Side-chain swaps in a minibinder against a cyanobacterial DUF4332 protein

A leucine near the end of a helix, exposing both its side chain and its backbone to the binder, marked the site on the target, a DUF4332 domain-containing protein from Cyanobacteriota. The binder had 67 residues in three helices. All structures and binding changes were computed, and none was checked by measurement.

Target sequence: MLVLPSHFSAEQSQLNQAGLNDWPSLAAQSDLALRRLARCGASEQRLIKLRGQARLISELGLEPEQAALLLYAGIASAAGLAEASPQQLLRQLGRLQRSLTGSAVATPDSTQVRAWIAAARRATGRPPN

Starting binder: SEEERRAALNLIAFAERQAKEDGISSEEDIDDFIRYFIAILRVMGKNSPRFKRIAEAAEEILKERAQ

Here is the predicted structure of the unmutated complex.
Amino acid sequence: MLVLPSHFSAEQSQLNQAGLNDWPSLAAQSDLALRRLARCGASEQRLIKLRGQARLISELGLEPEQAALLLYAGIASAAGLAEASPQQLLRQLGRLQRSLTGSAVATPDSTQVRAWIAAARRATGRPPN
Amino acid sequence: SEEERRAALNLIAFAERQAKEDGISSEEDIDDFIRYFIAILRVMGKNSPRFKRIAEAAEEILKERAQ
Repeated sequence: MLVLPSHFSAEQSQLNQAGLNDWPSLAAQSDLALRRLARCGASEQRLIKLRGQARLISELGLEPEQAALLLYAGIASAAGLAEASPQQLLRQLGRLQRSLTGSAVATPDSTQVRAWIAAARRATGRPPN
Repeated sequence: SEEERRAALNLIAFAERQAKEDGISSEEDIDDFIRYFIAILRVMGKNSPRFKRIAEAAEEILKERAQ
């Protein structure tokens, strides 16, 4: 079930009208399809971000907030995640933490980071390191 | 603490700037967008009492604004 936060209500409305009721359906949409959905207050820019979130959720089994975290850390796809080293991803997460808090950093869970990268490599057909 | 409140204010300011870049403009939608980033912070710091306290401080600031 695709339920978006209320700040995406225009996008939710256009997705509902198009019958795109789950994350895999949104993940499958082409750029042209998203441009056509950008009506009645729905934004192509926001729909592109939502598709990126949908792709991470559907391909990697992430919770919506985990997928959002990765997007704002600079990871837009399973392919991009599969190419990252754990060290690179930890740096991107730390950068996001400092941007959000001004200075505070939590120790990232390196086991989680490696698990995400491994899942992305399986999803894209890349061999494990 | 005052450090945690300062971090919470930074998160709110970050979310407001990001909302502007994303074309999100109504006060209600901006508040919801801030809560979206509070949830992201909780995911980043699920094992961090400090990040939990920062998220709580941010929620308190939003409550104060609504009054």

That leucine was the target's Leu100. Binder helix 1 ran past it and Thr101, helix 2 reached from the target's Ser6–His7 loop across Ala68, Leu69 and Tyr72, and helix 3 lay by Val105. Each design was made from, and compared with, the best so far, called the working design.

Ala7→Lys/Ile40→Ala in the binder greatly weakened predicted binding. In helix 1, Lys7 replaced a contact against target Thr101 with a hydrogen bond to its backbone. In helix 2, Ala40 kept target Ala68 but could not reach Leu69 or Tyr72. Binder Asn10 also lost its hydrogen bonds to the backbone of target Ser99 and Leu100. Either the thinner hydrophobic cover or the disturbed helix 1 could have been responsible.

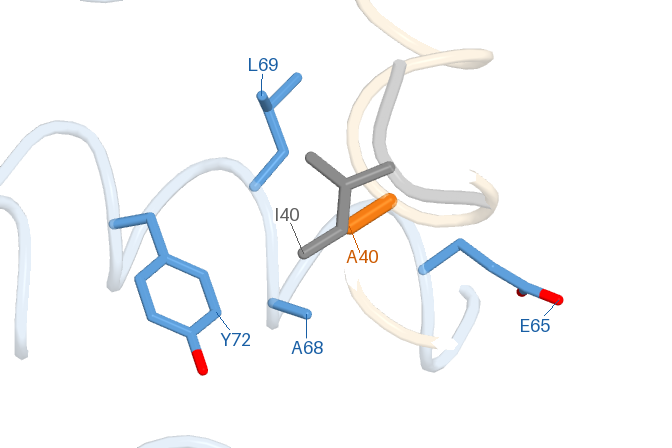
Ile40→Ala, with the old side chain gray, the new one orange, and target Glu65, Ala68, Leu69 and Tyr72 blue. Throughout, dashed lines are the polar contacts of just the one model drawn; the discussion ignores those that don't recur across predictions.

The predicted effect of Asp29→Gln on binding was neutral. This helix 2 residue stayed against target His7, and the longer amide added a hydrogen bond to Ser9, perhaps worth little where water could compete. The working design was unchanged.

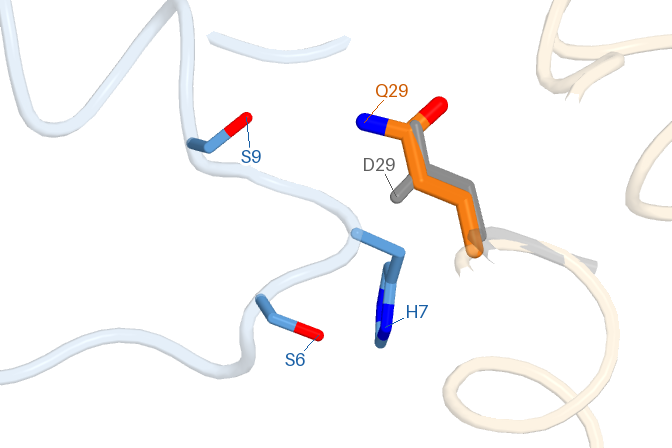
Asp29→Gln beside target Ser6, His7 and Ser9.

The computed outcome for Asn10→Asp/Ser48→Asn was a large loss. Asp10 still touched target Thr101 but no longer bonded to the Ser99 and Leu100 backbone. Carbonyls exposed at a helix end can accept hydrogen bonds from an amide, whereas a carboxylate has none to donate, which suggested a cause. Binder loop residue 48 only grazed target Ala106 in either form, although its share was not isolated.

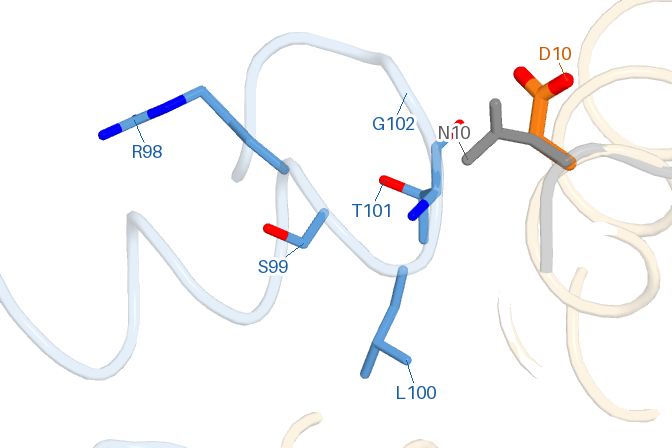
Asn10→Asp beside target Ser99, Leu100, Thr101 and Gly102.

Modelled engagement of the target by the Phe37→Tyr/Ser48→Asn variant waned. Tyr37, in helix 2, kept phenylalanine's contacts with target Tyr72 and Leu100, and Asn48 remained peripheral. Nearby, binder Tyr36 shifted from target Ala68 to Tyr72, and binder Met44 left Leu100. The added hydroxyl may have nudged its neighbors, but the contacts did not single out either swap.

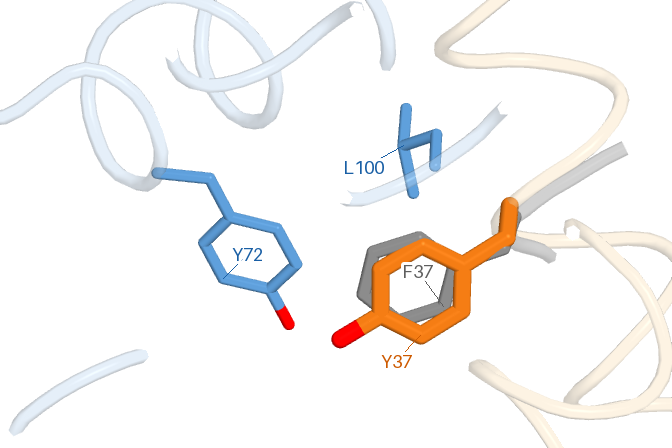
Phe37→Tyr beside target Tyr72 and Leu100.

When Asp22→Gln was introduced, predicted binding was essentially unchanged. This helix 1 position kept its backbone hydrogen bond with target Arg46 and traded a salt bridge to Lys49 for a hydrogen bond to Tyr72. The charge appeared dispensable, but the swap was not kept.

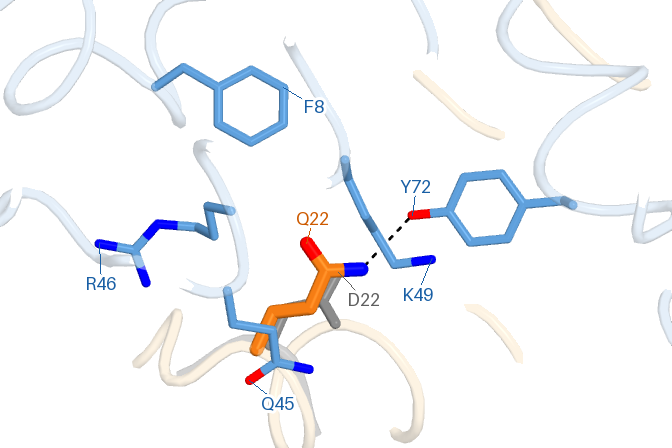
Asp22→Gln near target Arg46, Lys49 and Tyr72.

Phe14→Val/Ala39→Gly in the binder left predicted binding about as it was. Val14, in helix 1, gave up target Ser99 but held Leu100, against which binder Leu11 now also rested, possibly making up for the missing ring. Position 39 in helix 2 only brushed target Glu65 before and after.

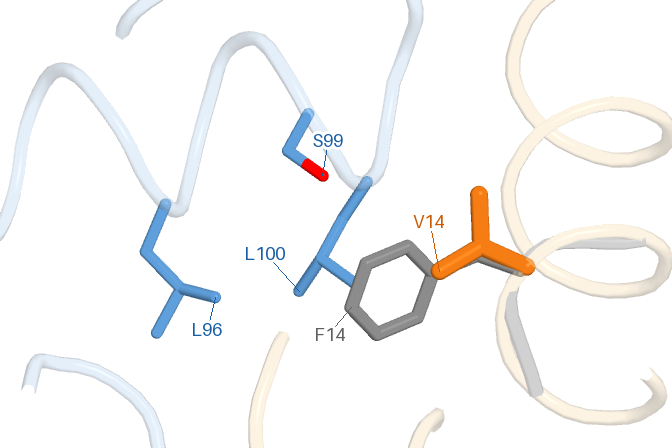
Phe14→Val near target Leu96, Ser99 and Leu100.

The computed effect of Asp22→Pro/Leu41→Trp was a large reduction in binding. Pro22 retained only the backbone bond with target Arg46. In helix 2, Leu41 had scarcely reached target Thr101, while Trp41 pressed against Gln97, Leu100, Thr101 and Val105. Binder Asn10 again lost its backbone partners. The indole may have crowded the target's helix end, or proline may have distorted helix 1.

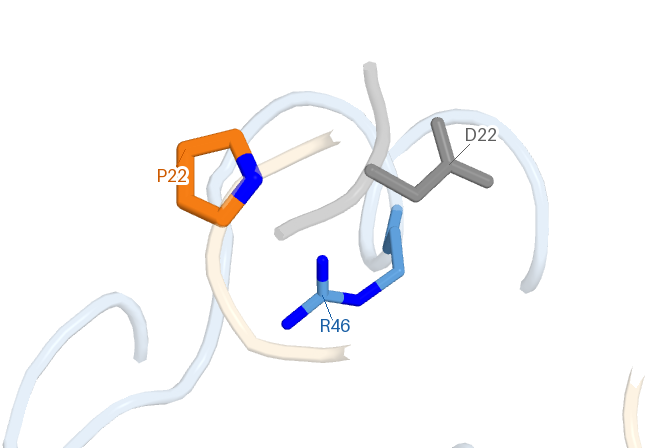
Asp22→Pro beside target Arg46, with the old binder laid onto the new pose.

The predicted outcome for Met44→Trp was a wash. The indole met the same target residues as the helix 2 methionine, namely Leu69, Leu96, Gln97 and Leu100. This largely hydrophobic patch apparently had room for more bulk without rewarding it.

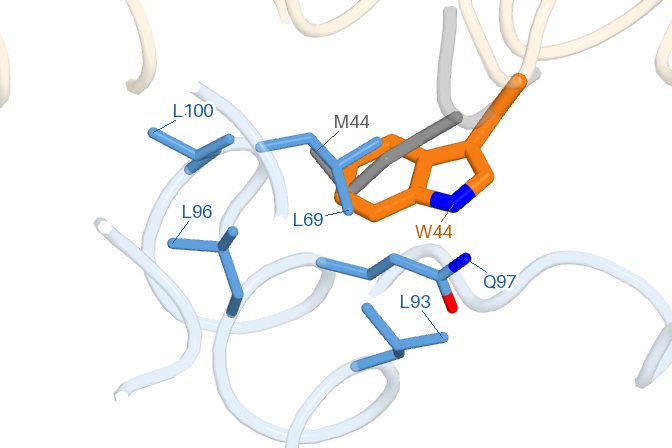
Met44→Trp among target Leu69, Leu93, Leu96, Gln97 and Leu100.

Predicted engagement by the Phe51→Leu variant intensified. The smaller helix 3 side chain kept target Gln97, Val105 and Ala106 and released Thr101 and Ala104. Binder Arg50 and Ile54 now rested on target Val105, and binder Val43 reached Leu69. Removing the ring plausibly let helix 3 settle against the target loop. This became the working design.

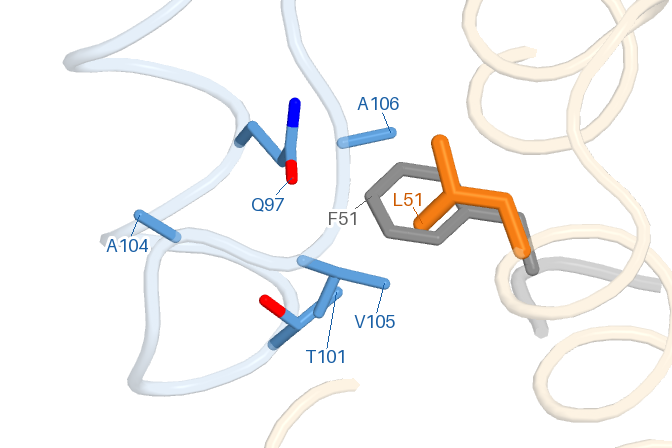
Phe51→Leu beside target Gln97, Thr101, Ala104, Val105 and Ala106.

With Leu11→Ile/Ile54→Leu introduced, the predicted verdict was impairment. Ile11 preserved the backbone-to-backbone hydrogen bond with target Leu100 and added contact with Leu100 and Thr101. Leu54 reached target Thr101 as well as Val105. These added contacts did not explain the decline.

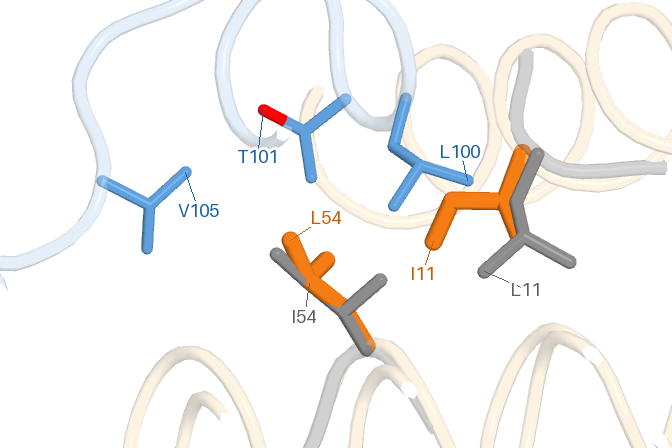
Leu11→Ile/Ile54→Leu beside target Leu100, Thr101 and Val105.

Ala7→Val in the binder weakened predicted binding. Valine still lay against target Thr101, but binder Asn10 lost its bond to the Ser99 backbone and binder Leu51 left Gln97. Since the earlier Lys7 design had also disturbed Asn10, a larger side chain here may have held helix 1 away from the target.

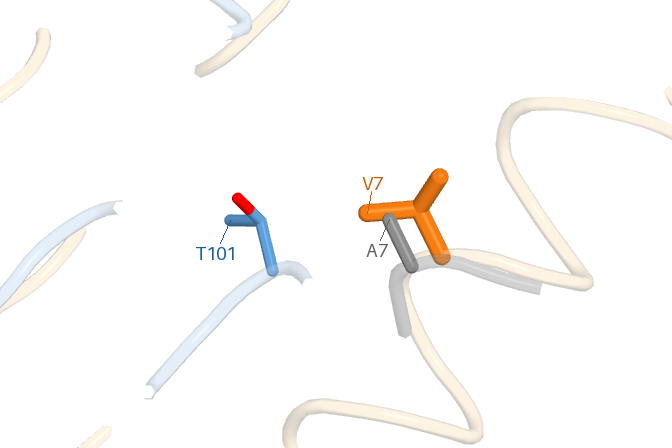
Ala7→Val beside target Thr101.

The modelled effect of Gln18→Glu on binding was neutral. In the working design, this helix 1 glutamine had no persistent target contact, and glutamate only skimmed target Lys49 and Tyr72. The new charge probably sat too loosely to form a useful salt bridge.

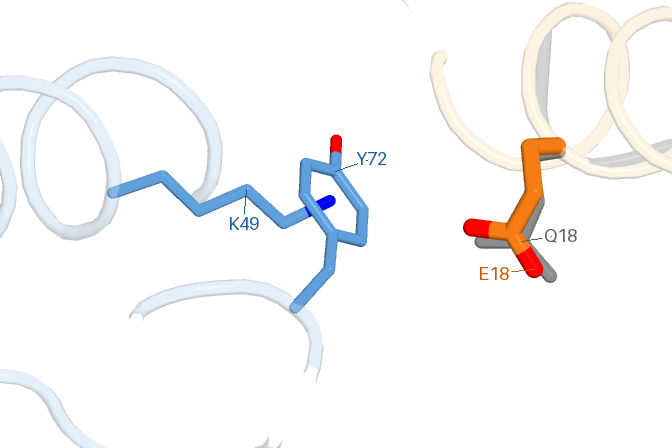
Gln18→Glu near target Lys49 and Tyr72.

The predicted outcome for Leu11→Ala/Leu51→Val was a loss. Ala11 kept the backbone bond with target Leu100 and also touched that residue. Val51 held target Val105 but fell short of Gln97 and Ala106. Valine was possibly too short for this spot, although trimming Leu11 could also have contributed.

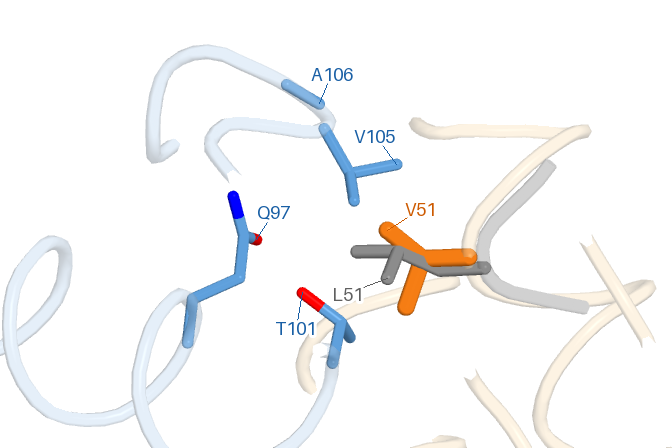
Leu51→Val near target Gln97, Thr101, Val105 and Ala106.

Computed engagement by the Phe14→Met/Asp32→Tyr variant diminished. Met14 touched target Leu100 but not Ser99, as the tolerated Val14 had. In helix 2, Asp32 had hydrogen-bonded to the backbone and side chains of target Ser6 and His7, whereas Tyr32 merely leaned on Ser6. Loss of that network was the likelier cause.

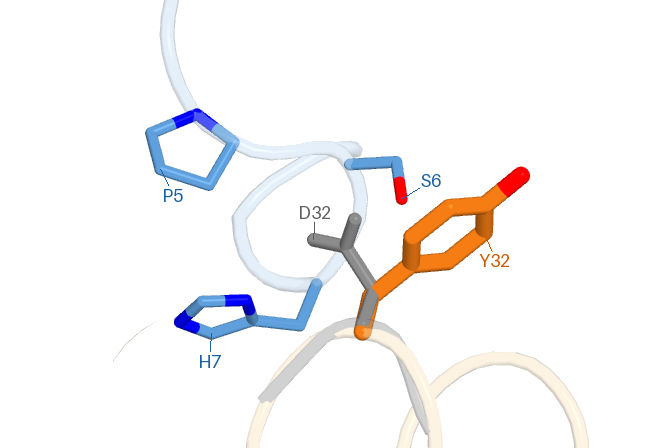
Asp32→Tyr beside target Pro5, Ser6 and His7.

When Gly23→Gln/Asp32→Tyr was introduced, predicted binding was impaired. The loop glycine had only glanced off target Arg46, and glutamine made no lasting contact. Tyr32 again forfeited the hydrogen bonds to target Ser6 and His7. A second decline with a different partner swap strengthened the inference that the bulky ring suited this loop poorly.

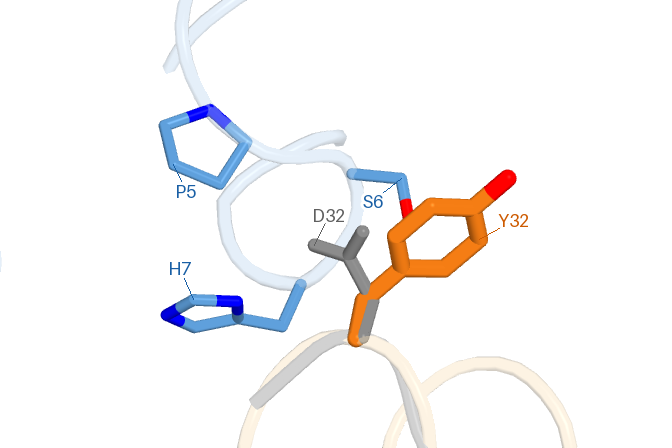
Asp32→Tyr, from the design also carrying Gly23→Gln, near target Pro5, Ser6 and His7.

Asp32→Ser/Phe33→Val in the binder strengthened predicted binding. Ser32 maintained the hydrogen bonds with target Ser6 and His7 and now nestled against His7, which Val33 touched as phenylalanine had. Binder Asp29 gained a hydrogen bond to target Ser6, and binder Leu41 reached Thr101. Smaller side chains may have let helix 2 fit the loop more closely, though neither swap was tested alone. Both entered the working design.

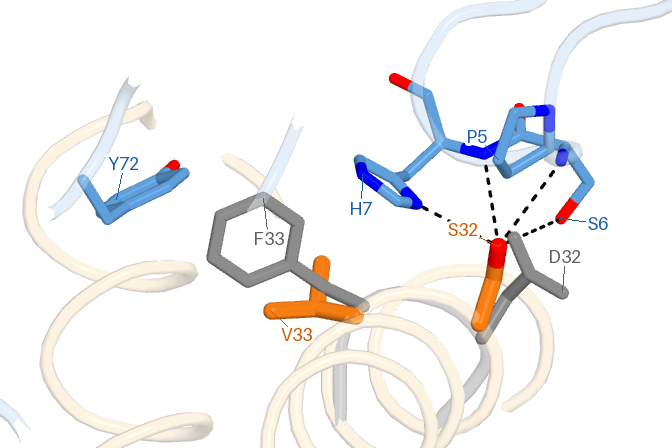
Asp32→Ser/Phe33→Val near target Pro5, Ser6, His7 and Tyr72.

The predicted effect of Asp22→Tyr/Glu28→Tyr was neutral. Tyr22 kept the backbone bond with target Arg46 and lay against that residue. Tyr28, in helix 2, made fuller contact with target Ser6 than glutamate had, while binder Leu41 left Thr101. Extra aromatic surface at these edges appeared to bring no net benefit, and the pair was not adopted.

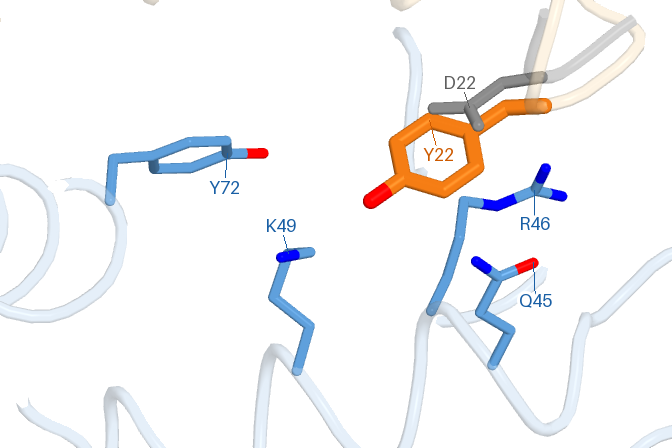
Asp22→Tyr near target Gln45, Arg46, Lys49 and Tyr72.

The computed outcome for Phe37→Asp/Leu51→Met was no appreciable change. Asp37 stayed against target Tyr72 and Leu100 and, like binder Gln18, gained a hydrogen bond to Tyr72, which may have offset the lost ring. Met51 retained target Gln97 and Val105 but not Ala106. The working design stood.

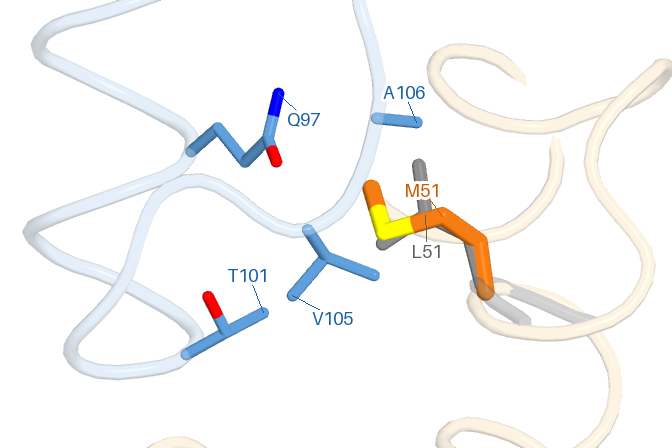
Leu51→Met near target Gln97, Thr101, Val105 and Ala106.

The best design overall carried Asp32→Ser/Phe33→Val/Phe51→Leu. It was predicted to bind far better than the starting binder, and its interface was modelled with confidence.

Final binder: SEEERRAALNLIAFAERQAKEDGISSEEDIDSVIRYFIAILRVMGKNSPRLKRIAEAAEEILKERAQ

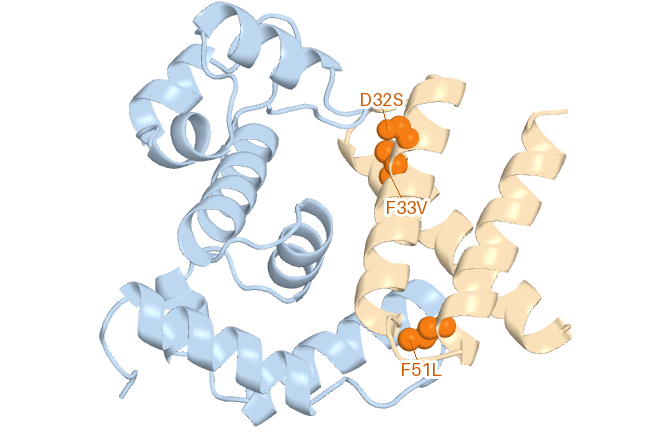
The final complex, with the target pale blue, the binder pale orange, and side chains that differ from the start as orange spheres.

At the target's Ser99–Thr101 helix end, the predictions favored binder Asn10 as a hydrogen-bond donor, a small Ala7 beside it, and the backbone bond from Leu11. Every large predicted loss coincided with Asn10 losing its backbone partners. At the target's Ser6–His7 loop, they favored a small polar residue at binder position 32, with serine next to Val33 doing best. Against target Gln97, Val105 and Ala106, they favored a medium aliphatic side chain at binder position 51, particularly leucine.

Between these anchors, binder Tyr36, Phe37, Ile40, Val43 and Met44 gave largely hydrophobic cover to the target surface around Ala68, Leu69, Tyr72, Leu96 and Leu100. Binder positions 18, 22, 29 and 44 accepted single swaps without predicted gain. The predictions argued against enlarging Ala7 and against tyrosine at position 32 and, less certainly because the swaps came in pairs, against Asp10, Pro22, Tyr37, Ala40, Trp41 and Val51. Overall they favored a close fit with intact backbone hydrogen bonds over added bulk.